Target: a carboxymuconolactone decarboxylase-like domain-containing protein from Pseudomonadota: MNSGEQTRREVMGDAFVDKAMNQSNLFTEDMQSYINEHCWGSVWQSNAINRKTRSLLTLSCLVALKAPEELKGHIRGAINNGCTLIEIKEALLHTGVYCGAPALQQAFRAANEVLTEMDLIPKDMTNHDSP

Starting nanobody, numbered sequentially: EVQLLESGGGLVQPGGSLRLSCAASGRISGLLFMAWFRQAPGKERELVSEIYSDGRTAYADSVKGRFTISRDNSKNTLYLQMNSLKPEDTAVYYCNAYVKVSSDGYNYWGQGTLVTVSS

The two are predicted to dock like this:
């Protein structure tokens, strides 16, 4: 396993990477290799900023790009890297100020969907849905 | 397999104190956050307090100032110090943890410990 794939697994989780690699075929395998080498094997190898910060930066970019499916994956990655729900919420709100309400709404819908799936969404600090 | 075991519940008079513990055991790569929930008779389970791996804490408004969450990372143990207890604090208290096993995260729940505050 190369260092890019290993880092990808550490951030995104084994289940995520297994699905991506197992669904790969002759058409898509070079794209997976590109991602592992030039993303995870490159900038994600640097410790000049920590992985929490890199995850929040990545979320911000995906809000701006209006890429909700990729955003969902990186919400999981942010949680795995130790970002709190408050940190994620604030990063999305901050980015939305510069990207506009439609991008912000799309980002929150995607984040809410995946965090609900992960059983991490509280209603508020005085009330919670049953698990 | 990760397991959570609560202890410290019991009967206490209003104004009294209790300290709940939750010990996490099993193969754990990391505890991303831990929380206490409670469920009173006839009510839905609600969040009481949570603590993240970086030490940040959050509290339900109804317990803020009276309850203190803490963790001992060397023992993988979560605590809830409950002071100034009121009859409305009567509930089964559940430990919850989001745990990294290898590179994947999972939610675990304890069996619960009963706290009764008699009026």
């Amino acid at each position: 396993m190369n260092s890019g794939e290993q880092t990808r697994r550490e951030v995104m989780g084994d289940a995520f990477v297994d699905k991506a690699m197992n669904q790969s075929n002759l058409f898509t395998e070079d794209m997976q290799s590109y991602i592992n080498e030039h993303c995870w094997g490159s900038v994600w190898q640097s410790n000049a900023i920590n992985r929490k910060t890199r995850s929040l930066l990545t979320l911000s970019c995906l809000v701006a790009l209006k890429a909700p499916e990729e955003l969902k994956g990186h919400i999981r990655g942010a949680i795995n890297n130790g970002c709190t729900l408050i940190e994620i919420k604030e990063a999305l709100l901050h980015t939305g100020v510069y990207c506009g309400a439609p991008a912000l709404q799309q980002a929150f819908r995607a984040a809410n969907e995946v965090l609900t799936e992960m059983d991490l969404i509280p209603k508020d600090m005085t009330n919670h849905d049953s698990p | 397999e990760v397991q959570l075991l609560e202890s410290g519940g019991g009967l206490v008079q209003p104004g009294g104190s209790l300290r709940l513990s939750c010990a996490a055991s099993g193969r754990i790569s990391g505890l991303l956050f831990m929380a206490w929930f409670r469920q009173a008779p006839g009510k839905e389970r609600e969040l009481v307090s949570e603590i993240y791996s970086d030490g940040r804490t959050a509290y339900a408004d109804s317990v803020k100032g009276r309850f203190t969450i803490s963790r001992d990372n060397s023992k993988n143990t979560l605590y809830l110090q409950m002071n100034s207890l009121k009859p409305e604090d009567t509930a089964v208290y559940y430990c919850n943890a989001y745990v990294k096993v290898s590179s994947d995260g999972y939610n675990y729940w304890g069996q619960g410990t009963l706290v009764t505050v008699s009026s």

All structures and effects below come from comparing computed models of the interface, and none is measured.

## Mutant 1

What do Tyr52→Asn in CDR2 and Asp104→Tyr in CDR3 do to the starting nanobody?

Prediction: They are expected to reduce affinity. Neither design docks reliably in the model, so contacts cannot explain the difference. The starting sequence remains the current lead.

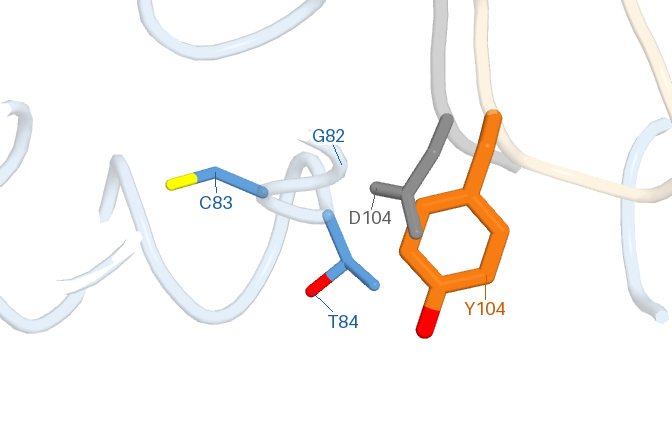
Asp104→Tyr near target Gly82, Cys83 and Thr84, with the starting binder overlaid on the mutant's pose (old side chain gray, new orange, target blue). Only one of the repeated predictions is pictured each time, with dashes for its possible hydrogen bonds; the discussion ignores those that don't recur across predictions.

## Mutant 2

How does the binder fare with Ser102→Gly and Asn107→Ser, both in CDR3?

Prediction: The pair is expected to enhance affinity and is carried forward. A defined pose emerges, with Ser107 resting against target Asp119 and hydrogen-bonding to its backbone. Gly102 makes no lasting contact but may let the loop bend, so either substitution could be responsible.

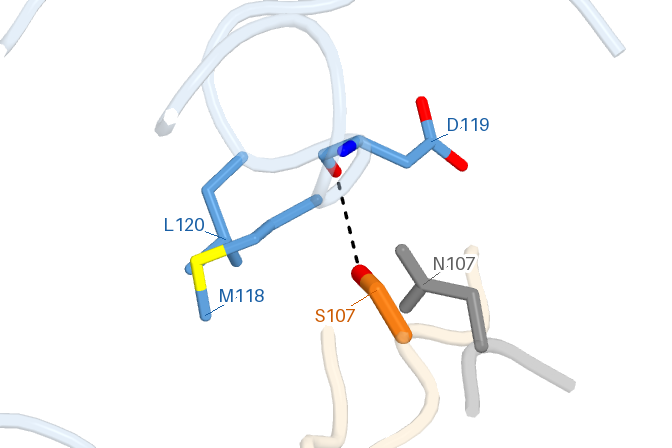
Asn107→Ser beside target Met118, Asp119 and Leu120.

## Mutant 3

What follows from Ile28→Thr in CDR1 together with Tyr52→Ala?

Prediction: A large gain in affinity is expected, making this the current lead. Position 28 has no steady contact before or after. Tyr52 lies against target Gly82, Cys83 and Thr84 and hydrogen-bonds to the Cys83 and Leu85 backbone, whereas alanine only grazes Thr84. Binder Phe33 now reaches target Ile79 and Thr84, and binder Phe37 reaches Leu85. Losing the ring may let the binder settle differently, though neither substitution is isolated, and the smaller Asn52 brought no rescue in mutant 1.

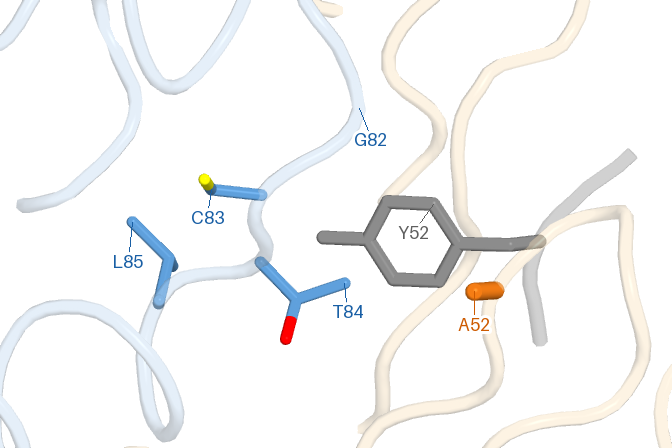
Tyr52→Ala beside target Gly82, Cys83, Thr84 and Leu85.

## Mutant 4

What is the effect of Glu50→Ser in CDR2?

Prediction: Affinity is expected to fall sharply, and the lead stands. Glu50 packs along target Thr84, Leu85 and Ile86, hydrogen-bonding to Thr84 and the backbone of the other two. With serine, no reliable pose remains. A carboxylate suits backbone NH groups, and serine probably lacks both the reach and the acceptors to replace it.

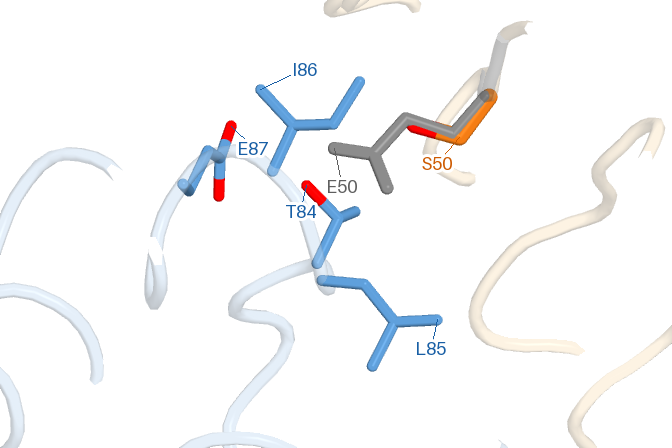
Glu50→Ser overlaid on the lead's pose, near target Thr84, Leu85 and Ile86.

## Mutant 5

How does Ala58→Gly in CDR2 affect the interface?

Prediction: It is expected to enhance affinity and joins the lead. Alanine presses on target Ile86, which glycine merely brushes. Binder Leu32 takes over from Phe33 against target Ile79, while binder Phe37 leaves Leu85. Removing the methyl group perhaps allows a more comfortable fit.

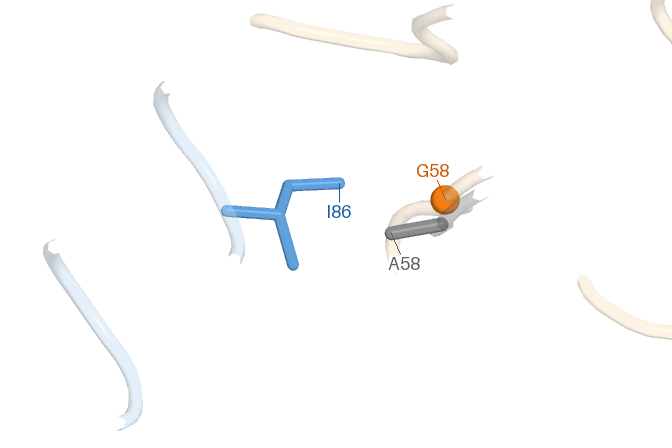
Ala58→Gly beside target Ile86.

## Mutant 6

What happens with Gly58→Asn and the neighboring Tyr59→Leu?

Prediction: A steep drop in affinity is expected, so neither is kept. Both original residues only skim target Ile86, yet the mutant has no dependable pose. Crowding by asparagine would fit the preference for glycine over alanine, but losing Tyr59 could also matter.

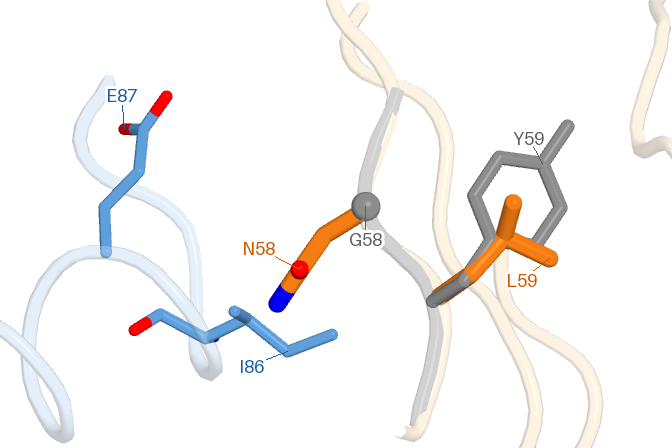
Gly58→Asn and Tyr59→Leu overlaid on the lead's pose, near target Ile86 and Glu87.

## Mutant 7

How does the binder respond to Glu50→Trp?

Prediction: This is expected to reduce affinity greatly, and Glu50 stays. Its hydrogen bonds to target Thr84, Leu85 and Ile86 give way to an uncertain pose. With both a small and a bulky replacement faring poorly, the site seems to need glutamate's particular hydrogen bonding.

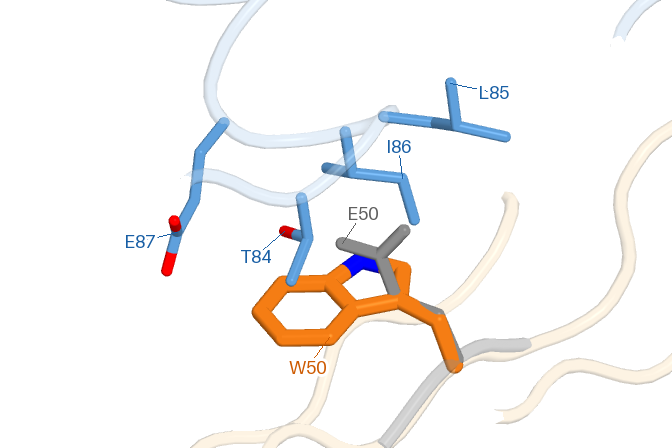
Glu50→Trp overlaid on the lead's pose, near target Thr84, Leu85 and Ile86.

## Mutant 8

What does Tyr98→Glu in CDR3 do?

Prediction: Much lower affinity is expected, and the lead keeps tyrosine. Its ring sits against target Ile79, Met118 and Leu120, while the glutamate mutant cannot be placed with confidence. This hydrophobic patch probably suits an aromatic ring and penalizes a buried charge.

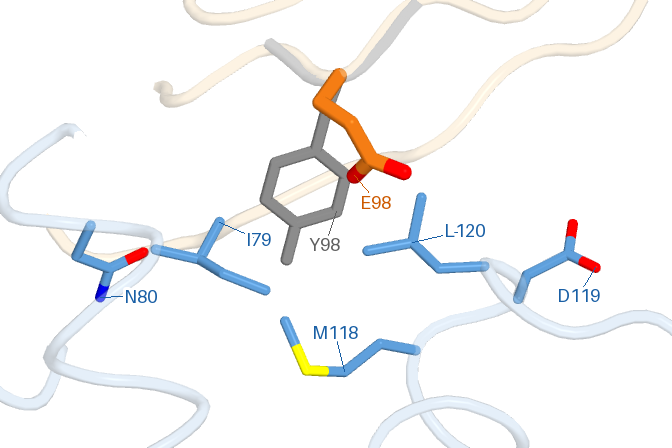
Tyr98→Glu overlaid on the lead's pose, near target Ile79, Met118 and Leu120.

## Mutant 9

What comes of combining Phe33→Ile in CDR1 with Ser103→Asn in CDR3?

Prediction: Together they are expected to enhance affinity, and both are adopted. Ser103 touches target Gly13 and Asp14, whereas asparagine lies against Arg9, Glu10 and Asp14 and hydrogen-bonds to Asp14. Phe33's packing on target Thr84, Leu85 and Leu120 gives way to light isoleucine contacts around Ile79 and Gly82 to Thr84. Binder Tyr98 gains a hydrogen bond to target Asn80. The new polar contacts may outweigh the lost packing, though the substitutions' shares are unresolved.

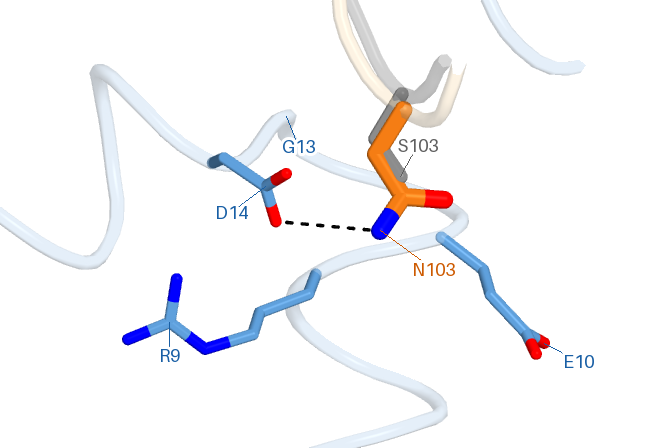
Ser103→Asn beside target Arg9, Glu10, Gly13 and Asp14.

## Mutant 10

How does Asn103→Lys compare with the current lead?

Prediction: It is expected to reduce affinity substantially and is dropped. Lysine still lies against target Arg9, Glu10 and Asp14, but the hydrogen bond to Asp14 disappears. Despite the nearby acids, it forms no salt bridge, perhaps because it is too long or is repelled by Arg9.

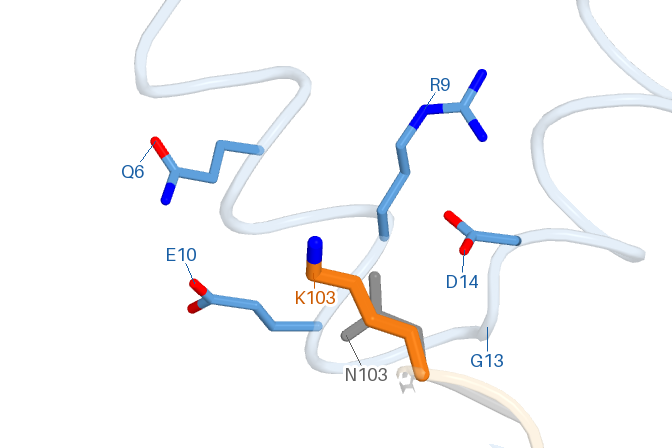
Asn103→Lys beside target Arg9, Glu10 and Asp14.

## Mutant 11

What results from Asn103→Ser with Ser107→Asn?

Prediction: Affinity is expected to decline, leaving the lead unchanged. Ser103 gives up target Arg9, Glu10 and Asp14 for a backbone hydrogen bond with Asn80. Asn107 trades target Asp119 for a hydrogen bond to the Met118 backbone and contact with Leu120. Binder Glu50 also loses its bond to target Thr84. Any of these shifts could contribute.

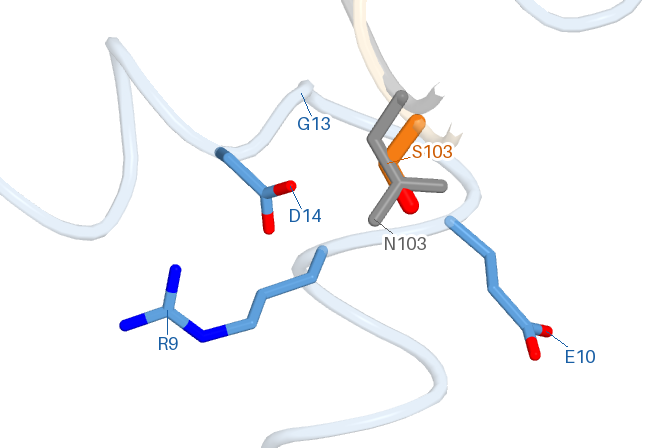
Asn103→Ser with target Arg9, Glu10, Gly13 and Asp14.

## Mutant 12

What about Asn103→Asp with Asp104→Leu?

Prediction: The pair is expected to reduce affinity markedly and is not retained. In the lead, Asn103 hydrogen-bonds to target Asp14, and Asp104 to the backbone of Asp14 and Ala15, despite the like charge nearby. The mutant finds no settled pose. Asp103 may be repelled by target Glu10 and Asp14, and leucine's side chain cannot hydrogen-bond.

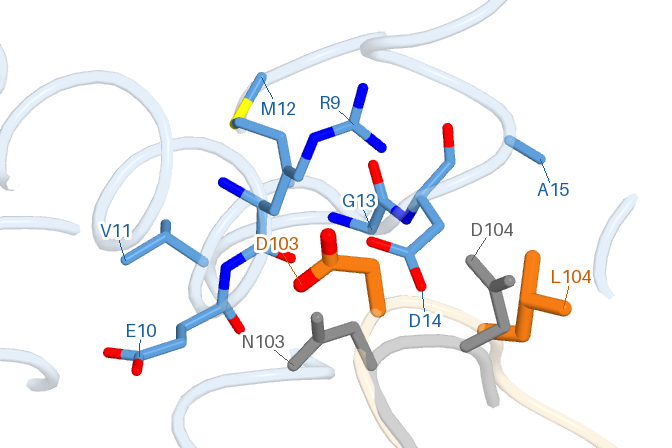
Asn103→Asp and Asp104→Leu overlaid on the lead's pose, near target Glu10, Asp14 and Ala15.

## Mutant 13

What do Glu50→Leu and Asn103→Arg do together?

Prediction: A large loss of affinity is expected, so the lead holds. No trustworthy pose survives. Leucine cannot reproduce Glu50's hydrogen bonds to target Thr84, Leu85 and Ile86, and arginine, like lysine, may fit poorly beside target Arg9 and Asp14. Either could suffice.

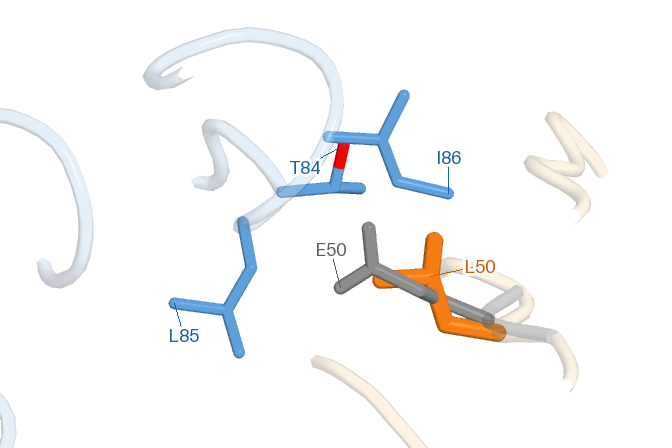
Glu50→Leu overlaid on the lead's pose, near target Thr84, Leu85 and Ile86.

## Mutant 14

How does the binder fare with Leu32→Ile in CDR1 and Asn103→Thr?

Prediction: These are expected to reduce affinity, and neither is kept. Ile32 touches target Asn80 as leucine does. Thr103 preserves asparagine's contacts and adds a hydrogen bond to the backbone of target Asp14. However, binder Lys100 loses its bond to the target's Asn80 backbone. The local contacts alone do not explain the decline.

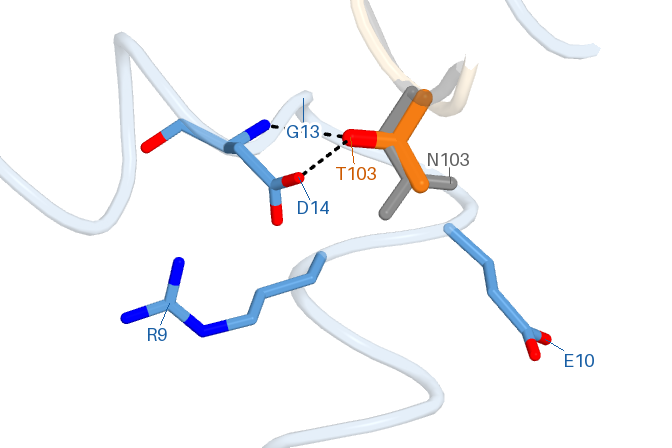
Asn103→Thr beside target Arg9, Glu10 and Asp14.

## Mutant 15

What follows from Val101→Gly with Ser107→Asn, both in CDR3?

Prediction: Affinity is expected to stay about the same, and the lead is retained. Position 101 has no steady contact either way. Asn107 again exchanges target Asp119 for Leu120 and the Met118 backbone. This suggests position 107 is tolerant and that mutant 11 suffers mainly from losing Asn103, although Gly101 could be compensating here.

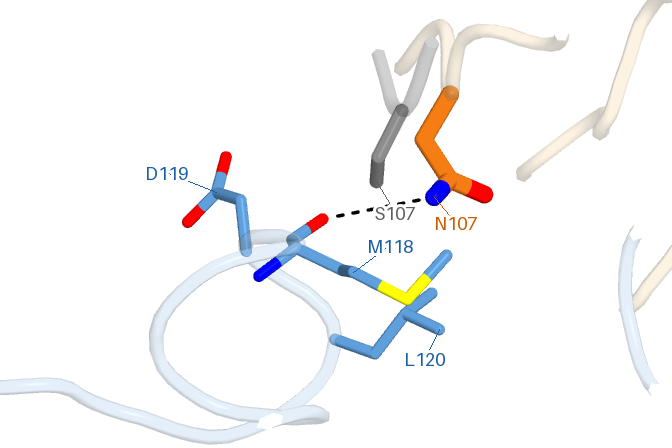
Ser107→Asn beside target Met118, Asp119 and Leu120.

## Mutant 16

What is the effect of Asp54→Leu with Arg56→Lys in CDR2?

Prediction: They are expected to reduce affinity severely and are discarded. Asp54 only grazes target Lys52. Arg56 also lies against that like-charged residue, but forms a salt bridge with target Glu87 and hydrogen-bonds to the Gly82 backbone. The mutant's pose is unreliable. Lysine keeps the charge but may not span both partners as a guanidinium group can, and Leu54 may share the blame.

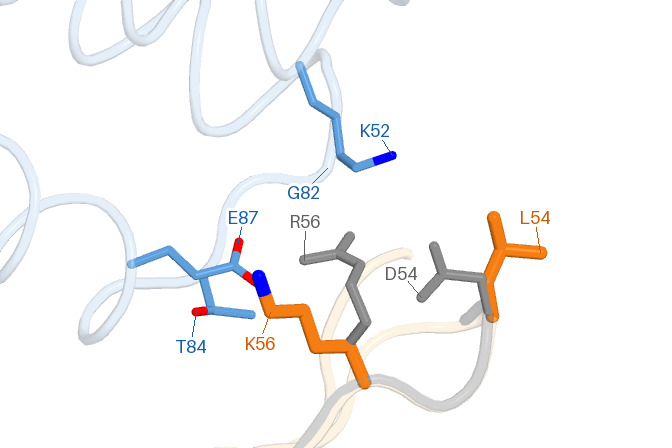
Arg56→Lys and Asp54→Leu overlaid on the lead's pose, near target Lys52, Gly82 and Glu87.

## What the target favors

The best design is mutant 9, with a confidently modelled interface and far higher predicted affinity than the start. It carries Ile28→Thr, Phe33→Ile, Tyr52→Ala, Ala58→Gly, Ser102→Gly, Ser103→Asn and Asn107→Ser.

Final sequence: EVQLLESGGGLVQPGGSLRLSCAASGRTSGLLIMAWFRQAPGKERELVSEIASDGRTGYADSVKGRFTISRDNSKNTLYLQMNSLKPEDTAVYYCNAYVKVGNDGYSYWGQGTLVTVSS

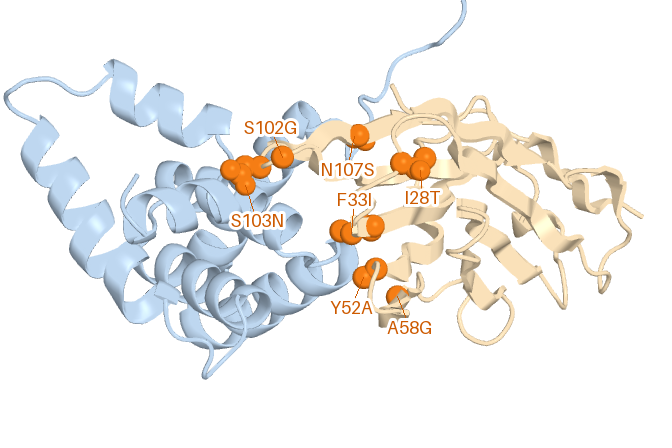
The final complex, with the target pale blue, the binder pale orange and substituted side chains as orange spheres.

The predictions favor three anchors, each supported by single substitutions. Binder Glu50 hydrogen-bonds along target Thr84 to Ile86. Aromatic Tyr98 covers target Ile79, Met118 and Leu120. Compact, neutral Asn103 hydrogen-bonds to target Asp14.

On evidence from paired substitutions, they also favor keeping binder Arg56 for target Glu87 and Gly82, and binder Asp104 for the target's Asp14 and Ala15 backbone. Framework residues extend the modelled interface, with Leu47 on target Leu85 and Ile86, and Phe37, Arg45 and Trp109 around target Pro122.

Elsewhere on the binder, the models prefer glycine at 58, do well with alanine at 52, and seem to accept serine or asparagine at 107. They disfavor replacing Glu50, putting an acid at 98, and placing lysine, or probably any charged side chain, at 103.